The target is the RNA-binding S4 domain-containing protein from Paracoccus.

Target sequence: MVETIRLDRWLCHARVFKTRSLAADRIAAGGIRVNGVPCRKPGQELRPGDVVTAAVPGGVRSLRMRAPGARRGPPAEARLLYDDLDAPAGDGAPAAPWPDEDED

Starting minibinder sequence: QSKRFKNAFRTIVFFLDIPESEAKRIYRFFRKNLSPKDKKRMARMVDRLFESGSINEKSARKILKEFEKEAKKREKKRQQ

Backbone model:
Amino acid sequence: MVETIRLDRWLCHARVFKTRSLAADRIAAGGIRVNGVPCRKPGQELRPGDVVTAAVPGGVRSLRMRAPGARRGPPAEARLLYDDLDAPAGDGAPAAPWPDEDED
Amino acid sequence: QSKRFKNAFRTIVFFLDIPESEAKRIYRFFRKNLSPKDKKRMARMVDRLFESGSINEKSARKILKEFEKEAKKREKKRQQ
Repeated sequence: MVETIRLDRWLCHARVFKTRSLAADRIAAGGIRVNGVPCRKPGQELRPGDVVTAAVPGGVRSLRMRAPGARRGPPAEARLLYDDLDAPAGDGAPAAPWPDEDED
Repeated sequence: QSKRFKNAFRTIVFFLDIPESEAKRIYRFFRKNLSPKDKKRMARMVDRLFESGSINEKSARKILKEFEKEAKKREKKRQQ
């Protein structure tokens, strides 16, 4: 049985945004993609394995959803709800940022 | 520093849905032709848009156009 959650609620539980209202505003503004596709529906259902990409202060974050979470808890609890695809947590995946090195 | 500039640029590209190859070309152009002051200013403008809730496709486009003009101006000056 797969638990789903609204996009706006999950972004709040995962502490991507402080409130559901802010998350909904950013979704409507075009700041969120789900599985690479722009999403403007705050009520979009997320499932474990979905990839959420969000424009936030400090840049763009890519998160793979692990679980819906029961609530917006402290940071340590929130980090259990996703895999951070931009962090060097072992298998540093290819999410090709633009390196500062190189190229002229 | 350069991370703030890179992250601000990625935000702009994200809202404008610019293809990766074109985004990389513009990024290299900005990196080469914008002064350190211009890069900091772009980052601050993006931050202010987040703070005011005005970050969207329209505002991102305005920033991109402004700094494209500045980068072009500085490129021409260097070639003379």

All structures and effects on binding here are a prediction model's estimates, presumably reasonable but not measured.

## Step 1: Positions 7 and 40

The binder's asparagine 7 changes to glycine and lysine 40 to arginine. Asn7 lies against target Gly58 and Gly59, hydrogen-bonding to the Gly58 backbone; Lys40 makes no lasting contact.

When these mutations are introduced, the predicted complex is tighter, and this variant becomes the baseline for further changes. Gly7 only grazes the two glycines, and Arg40 stays free. Removing the side chain may let the first helix settle more comfortably against this target loop.

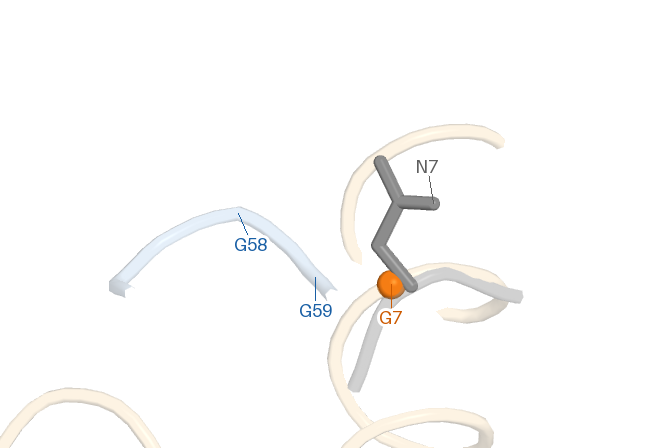
Asparagine 7 to glycine beside target Gly58 and Gly59, with the old side chain gray, the new residue orange and the target blue. Each close-up shows one of several predicted models, with close polar atoms joined by dashes; the description keeps to bonds found in a majority of the models.

## Step 2: Positions 14 and 31

Phenylalanine 14 changes to methionine and arginine 31 to lysine. Phe14, on the first helix, covers target Gly31, Ile32, Arg33, Thr53, Ala55 and Val60; binder Arg31 hydrogen-bonds to the backbone of target Asp100.

With these mutations, predicted binding goes down, so the baseline stands. Met14 covers a similar patch but loses target Gly31 and a backbone hydrogen bond to Arg33, while Lys31 merely brushes target Glu103. A flexible chain probably fits these strands less well than a flat ring.

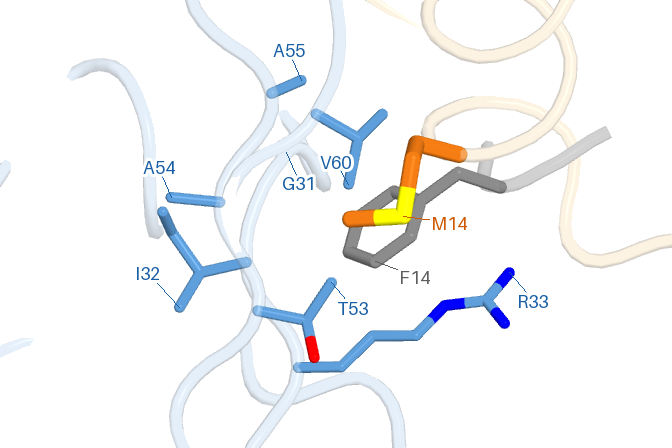
Phenylalanine 14 to methionine, with target Ile32, Arg33, Thr53, Ala55 and Val60.

## Step 3: Positions 1, 11 and 50

The mutations are glutamine 1 to lysine, threonine 11 to alanine and phenylalanine 50 to methionine. Gln1 is free, Thr11 skims the target around Gly59, and Phe50, on the third helix, rests on target Arg26, Ala55, Val56 and Pro57.

In silico, affinity declines relative to the baseline, which is retained. Met50 keeps a backbone hydrogen bond to Arg26 but no longer packs against it, and Ala11 reaches less of the target. Either loss of packing could be responsible.

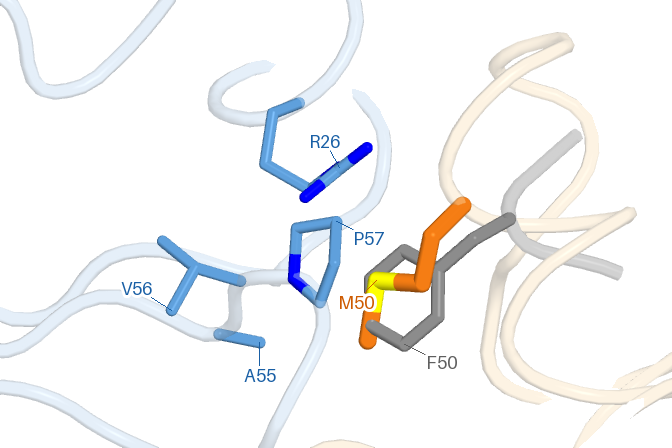
Phenylalanine 50 to methionine, with target Arg26, Ala55, Val56 and Pro57.

## Step 4: Positions 14, 15 and 50

Phenylalanine 14 changes to threonine, phenylalanine 15 to methionine and phenylalanine 50 to arginine. The original rings meet around target Ala55, with Phe15 also covering target Gly30 and Gly31.

The predicted affinity shows a steep decline from the baseline, and the mutations are dropped. The binder cannot be placed reliably, so its new contacts are unknown. Stripping the aromatic cluster plausibly removes a hydrophobic anchor.

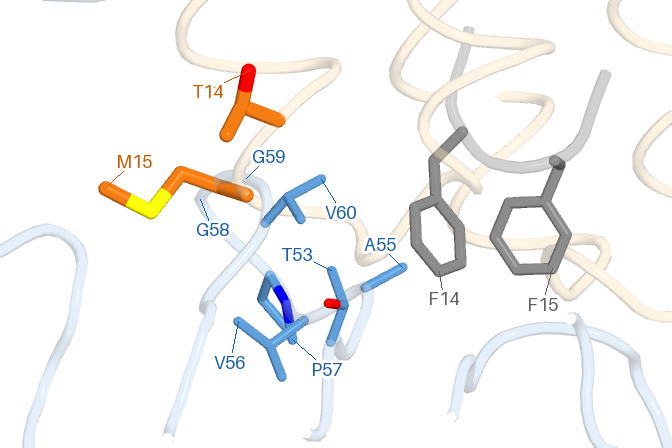
Phenylalanine 14 to threonine and phenylalanine 15 to methionine, overlaid on the baseline pose near target Thr53, Ala55 and Val60.

## Step 5: Positions 57 and 65

On the binder's fourth helix, glutamate 57 changes to alanine and lysine 65 to glutamate. Neither original residue touches the target consistently.

In this variant, the modelled association is about as strong as in the baseline, which stays. Ala57 just reaches target Ala29 and Glu65 remains free, so both seem too peripheral to matter much.

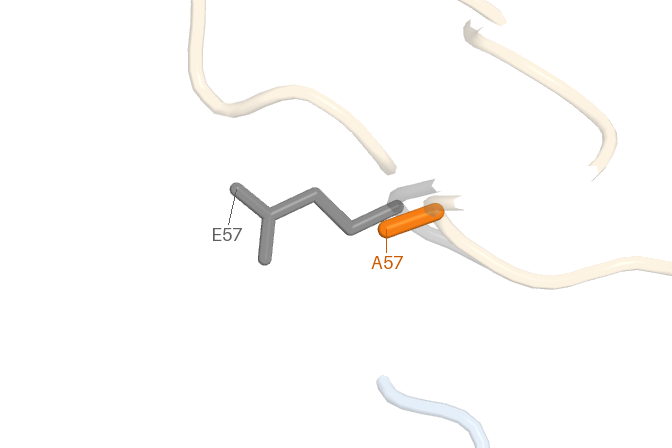
Glutamate 57 to alanine, with no target residue near enough to draw.

## Step 6: Positions 7, 14 and 24

Glycine 7 changes to tyrosine, phenylalanine 14 to valine and lysine 24 to serine. Gly7 borders the target's glycine loop, Phe14 covers its strands, and Lys24, on the second helix, leans on target Trp98.

After these mutations, the complex is expected to form far less readily, and none is kept. Tyr7 presses on the loop and Ser24 hydrogen-bonds to Trp98, but Val14 loses target Ile32, Arg33 and Thr53. Valine is probably too short to span the patch.

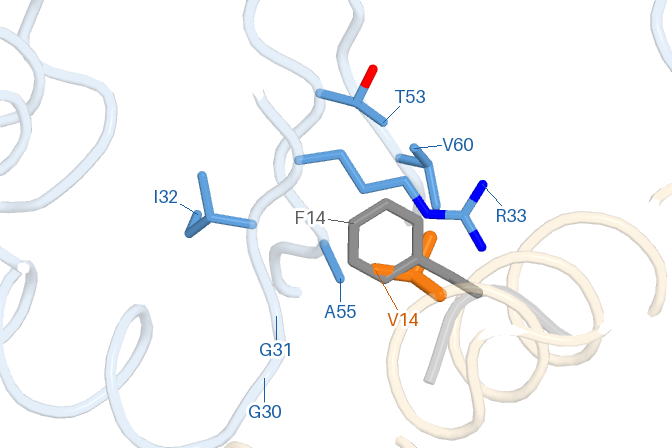
Phenylalanine 14 to valine, with target Gly31, Arg33, Thr53, Ala55 and Val60.

## Step 7: Positions 10 and 50

Arginine 10 changes to lysine and phenylalanine 50 to leucine. Arg10, on the first helix, touches target Val60 and Trp98; Phe50 lies against target Arg26 and Ala55 through Pro57.

When this pair is introduced, the predicted complex is much weaker, and the baseline holds. No dependable arrangement emerges to explain why. Charge and hydrophobicity are conserved, but each mutation removes a flat group, suggesting that shape matters.

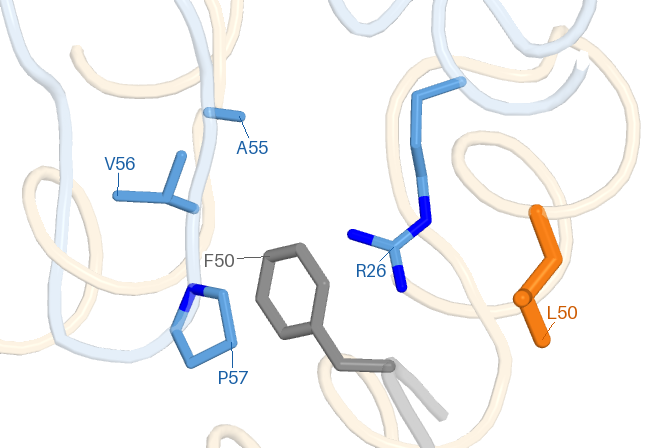
Phenylalanine 50 to leucine, overlaid on the baseline pose beside target Arg26, Ala55, Val56 and Pro57.

## Step 8: Positions 6, 14 and 20

The mutations are lysine 6 to arginine, phenylalanine 14 to tyrosine and glutamate 20 to arginine. Lys6 packs against target Trp98, hydrogen-bonds to its backbone and forms a salt bridge with Asp100. Phe14 occupies the strand patch, and Glu20 grazes target Pro97 and Trp98.

With these changes, computed binding goes down sharply, and they are discarded. Arg6 loses the lysine's bonds, although Arg20 hydrogen-bonds to the Pro97 backbone. Tyr14 bonds to the target backbone at Gly31, Arg33 and Thr53 but leaves Ile32. Those bonds may not repay the cost of removing water from its hydroxyl.

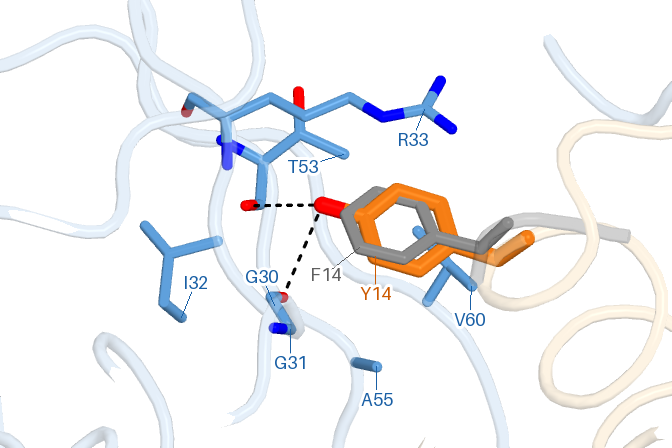
Phenylalanine 14 to tyrosine, with target Gly31, Ile32, Arg33 and Thr53.

## Step 9: Positions 6, 15 and 17

Lysine 6 changes to arginine, phenylalanine 15 to glutamine and aspartate 17 to tyrosine. Lys6 pairs with target Asp100, and the loop residue Asp17 with target Arg33; Phe15 covers target Gly30, Gly31 and Ala55.

In silico, affinity falls far below the baseline, which is retained. Both salt bridges disappear, Tyr17 turns to target Gly30 and Pro38, and Gln15 makes only faint contact. A polar amide presumably covers the exposed glycines poorly, though its effect is not isolated.

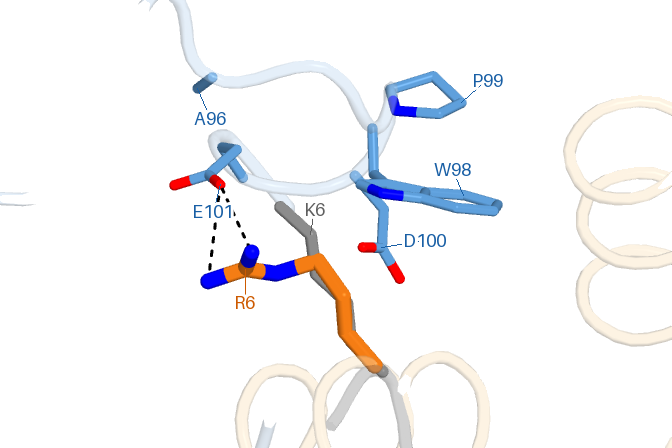
Lysine 6 to arginine, with target Ala96, Trp98 and Asp100.

## Step 10: Positions 23, 24, 27 and 55

Alanine 23 changes to phenylalanine, lysine 24 to tryptophan, tyrosine 27 to methionine and isoleucine 55 to methionine. The first three cradle target Trp98, with Tyr27 also hydrogen-bonding to the target's Pro99 backbone; Ile55 brushes target Ala29.

The predicted affinity shows a decline from the baseline, so the set is dropped. Phe23 and Met27 still meet Trp98, but Trp24 scarcely does, binder Phe9 loses it, and the Pro99 bond goes. The larger rings may distort the cradle.

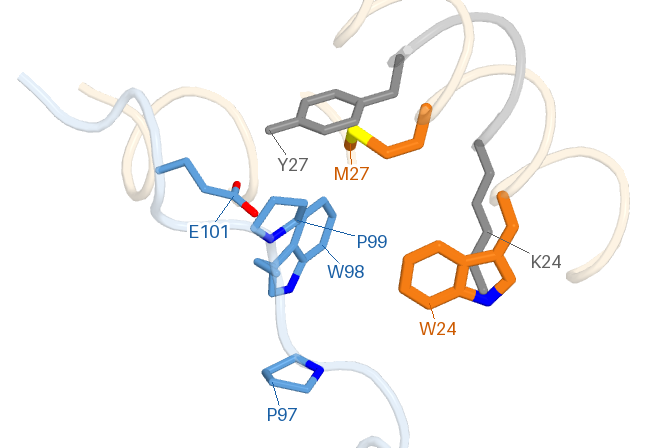
Tyrosine 27 to methionine and lysine 24 to tryptophan, with target Pro97, Trp98 and Pro99.

## Step 11: Positions 7, 15 and 23

Glycine 7 changes to methionine, phenylalanine 15 to lysine and alanine 23 to leucine. The originals face, respectively, the target's Gly58 loop, its Gly30 patch and Trp98.

In this variant, the modelled association is much weaker than in the baseline, which stays. No reliable pose is found. Charge in the aromatic cluster and crowding at the two small positions are both possible causes.

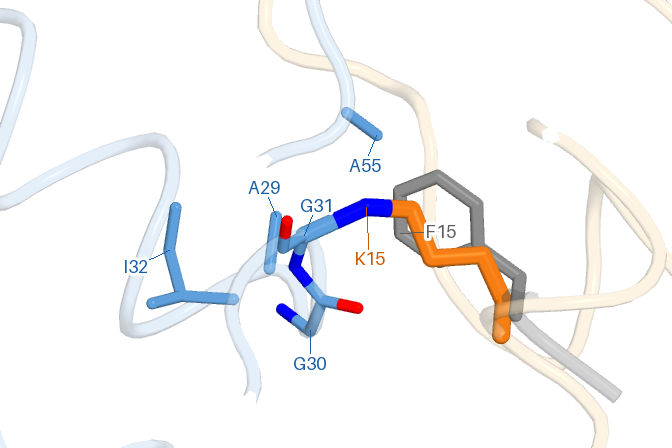
Phenylalanine 15 to lysine, with target Gly30, Gly31 and Ala55.

## Step 12: Positions 7 and 23

Glycine 7 changes to lysine and alanine 23 to glycine. Gly7 skims target Gly58 and Gly59, while the Ala23 methyl group supports target Trp98.

After these mutations, the complex is expected to form less readily, and neither is kept. Lys7 gains no firm contact, and Gly23 hardly reaches Trp98. Losing the methyl probably costs packing and may also loosen the helix.

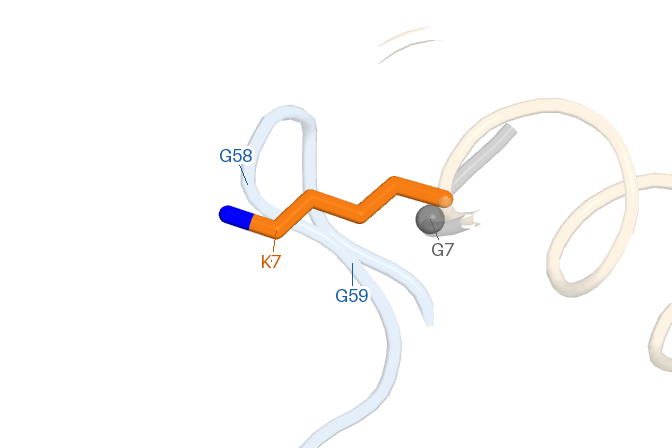
Glycine 7 to lysine, with target Gly58 and Gly59.

## Step 13: Positions 6, 10 and 11

Lysine 6 changes to leucine, arginine 10 to phenylalanine and threonine 11 to valine. Lys6 bonds to target Trp98 and Asp100, Arg10 touches target Val60 and Trp98, and Thr11 lightly meets the region around target Gly59.

When these mutations are introduced, the predicted complex is tighter, and all three enter the baseline. Leu6 rests on target Pro97, Phe10 on Pro97 and Trp98, and Val11 on Gly59. Together, these nonpolar contacts apparently outweigh the lost salt bridge and hydrogen bond.

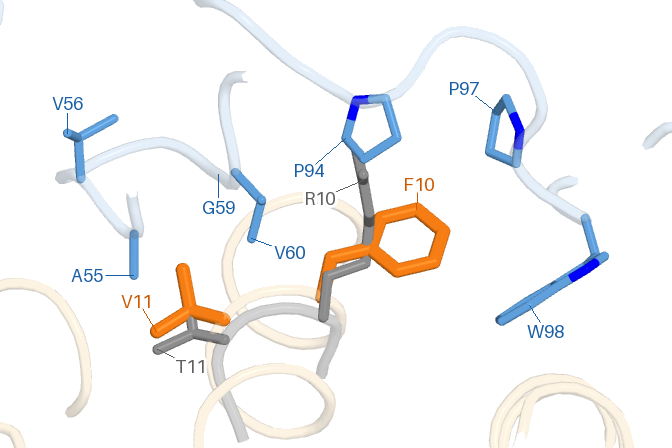
Arginine 10 to phenylalanine and threonine 11 to valine, with target Gly59, Val60, Pro97 and Trp98.

## Step 14: Positions 6, 7, 10 and 56

The mutations are leucine 6 to methionine, glycine 7 to leucine, phenylalanine 10 to methionine and asparagine 56 to isoleucine. Leu6 and Phe10 share target Pro97; Gly7 grazes the target's Gly58 loop, and Asn56 its Ala29.

With these changes, predicted binding goes down steeply, and the baseline stands. Leu7 and Ile56 pack more closely, but neither methionine holds Pro97, and binder Arg31 loses a salt bridge to target Asp102. Releasing the proline may be costly, and bulk at position 7 may displace the helix.

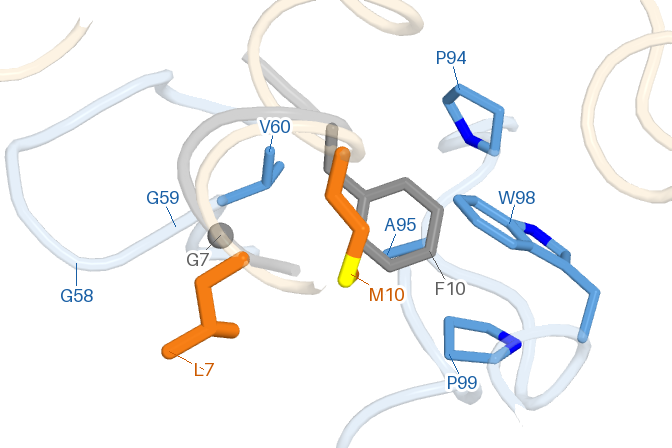
Phenylalanine 10 to methionine and glycine 7 to leucine, with target Gly58, Gly59 and Trp98.

## Step 15: Positions 1, 15, 24 and 31

Glutamine 1 changes to serine, phenylalanine 15 to tyrosine, lysine 24 to glutamate and arginine 31 to glycine. Gln1 is free, Phe15 covers target Gly30, Gly31 and Ala55, Lys24 flanks target Trp98, and Arg31 pairs with target Asp102.

In silico, affinity improves over the baseline, and all four are adopted. Tyr15 and Glu24 preserve the earlier packing, the salt bridge goes, and binder Leu6 gains target Ala96. The contacts do not clearly explain the gain, but suggest that position 15 accepts either ring and that Arg31 is dispensable.

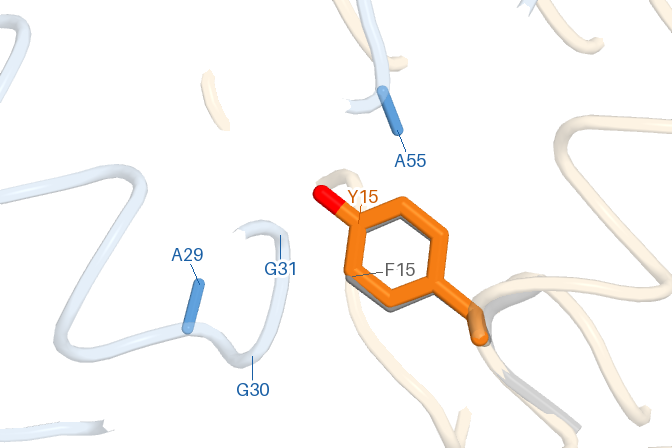
Phenylalanine 15 to tyrosine, with target Ala29, Gly30, Gly31 and Ala55.

## Step 16: Positions 20, 50 and 57

Glutamate 20 changes to proline, phenylalanine 50 to leucine and glutamate 57 to aspartate. Glu20 brushes target Pro97 and Trp98, Phe50 covers target Arg26 and Ala55 through Pro57, and Glu57 grazes target Ala29.

After these mutations, the complex is expected to form far less readily, and they are discarded. Leu50 stops packing against Arg26, and binder Leu6 loses target Ala96. Leucine probably lacks the ring's reach, and proline may also disturb the second helix.

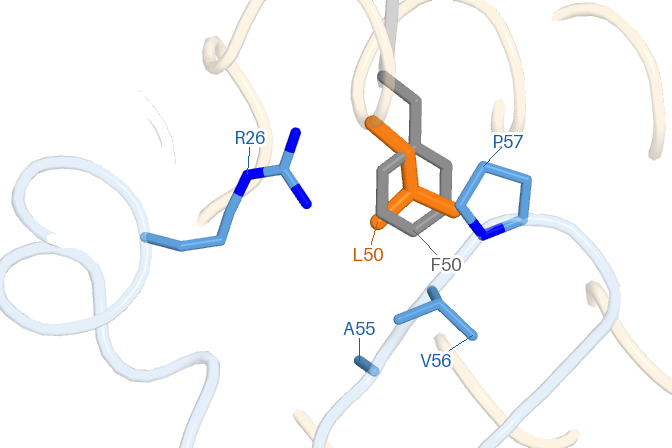
Phenylalanine 50 to leucine, with target Arg26, Ala55, Val56 and Pro57.

## What the predictions favor

The best design combines steps 1, 13 and 15, and is predicted to bind far better than the starting binder.

Final sequence: SSKRFLGAFFVIVFYLDIPESEAERIYRFFGKNLSPKDKRRMARMVDRLFESGSINEKSARKILKEFEKEAKKREKKRQQ

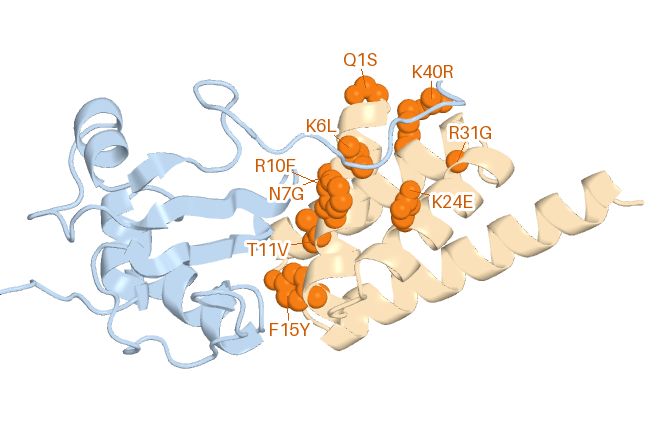
The final complex, with the target pale blue, the binder pale orange and side chains that differ from the start as orange spheres.

Because every step combines mutations, preferences at single positions are inferences. The predictions favor an aromatic cluster around target Ala55: phenylalanine at binder positions 14 and 50, and tyrosine or phenylalanine at 15. Beside it, binder Asp17 pairs with target Arg33.

They also favor a largely nonpolar cradle for the target's Ala96, Pro97 and Trp98, built from binder Leu6, Phe9, Phe10, Tyr27 and a small Ala23. Against the target's Gly58 and Gly59, glycine suits position 7 and valine suits 11. The salt bridges from positions 6 and 31 can be given up, although the final model has another between binder Arg40 and target Asp104.

The changes to avoid, on these predictions, are nonaromatic replacements for the rings at 10, 14, 15 and 50, a hydroxyl at 14, bulky side chains at 7, and either enlarging or removing the methyl group at 23.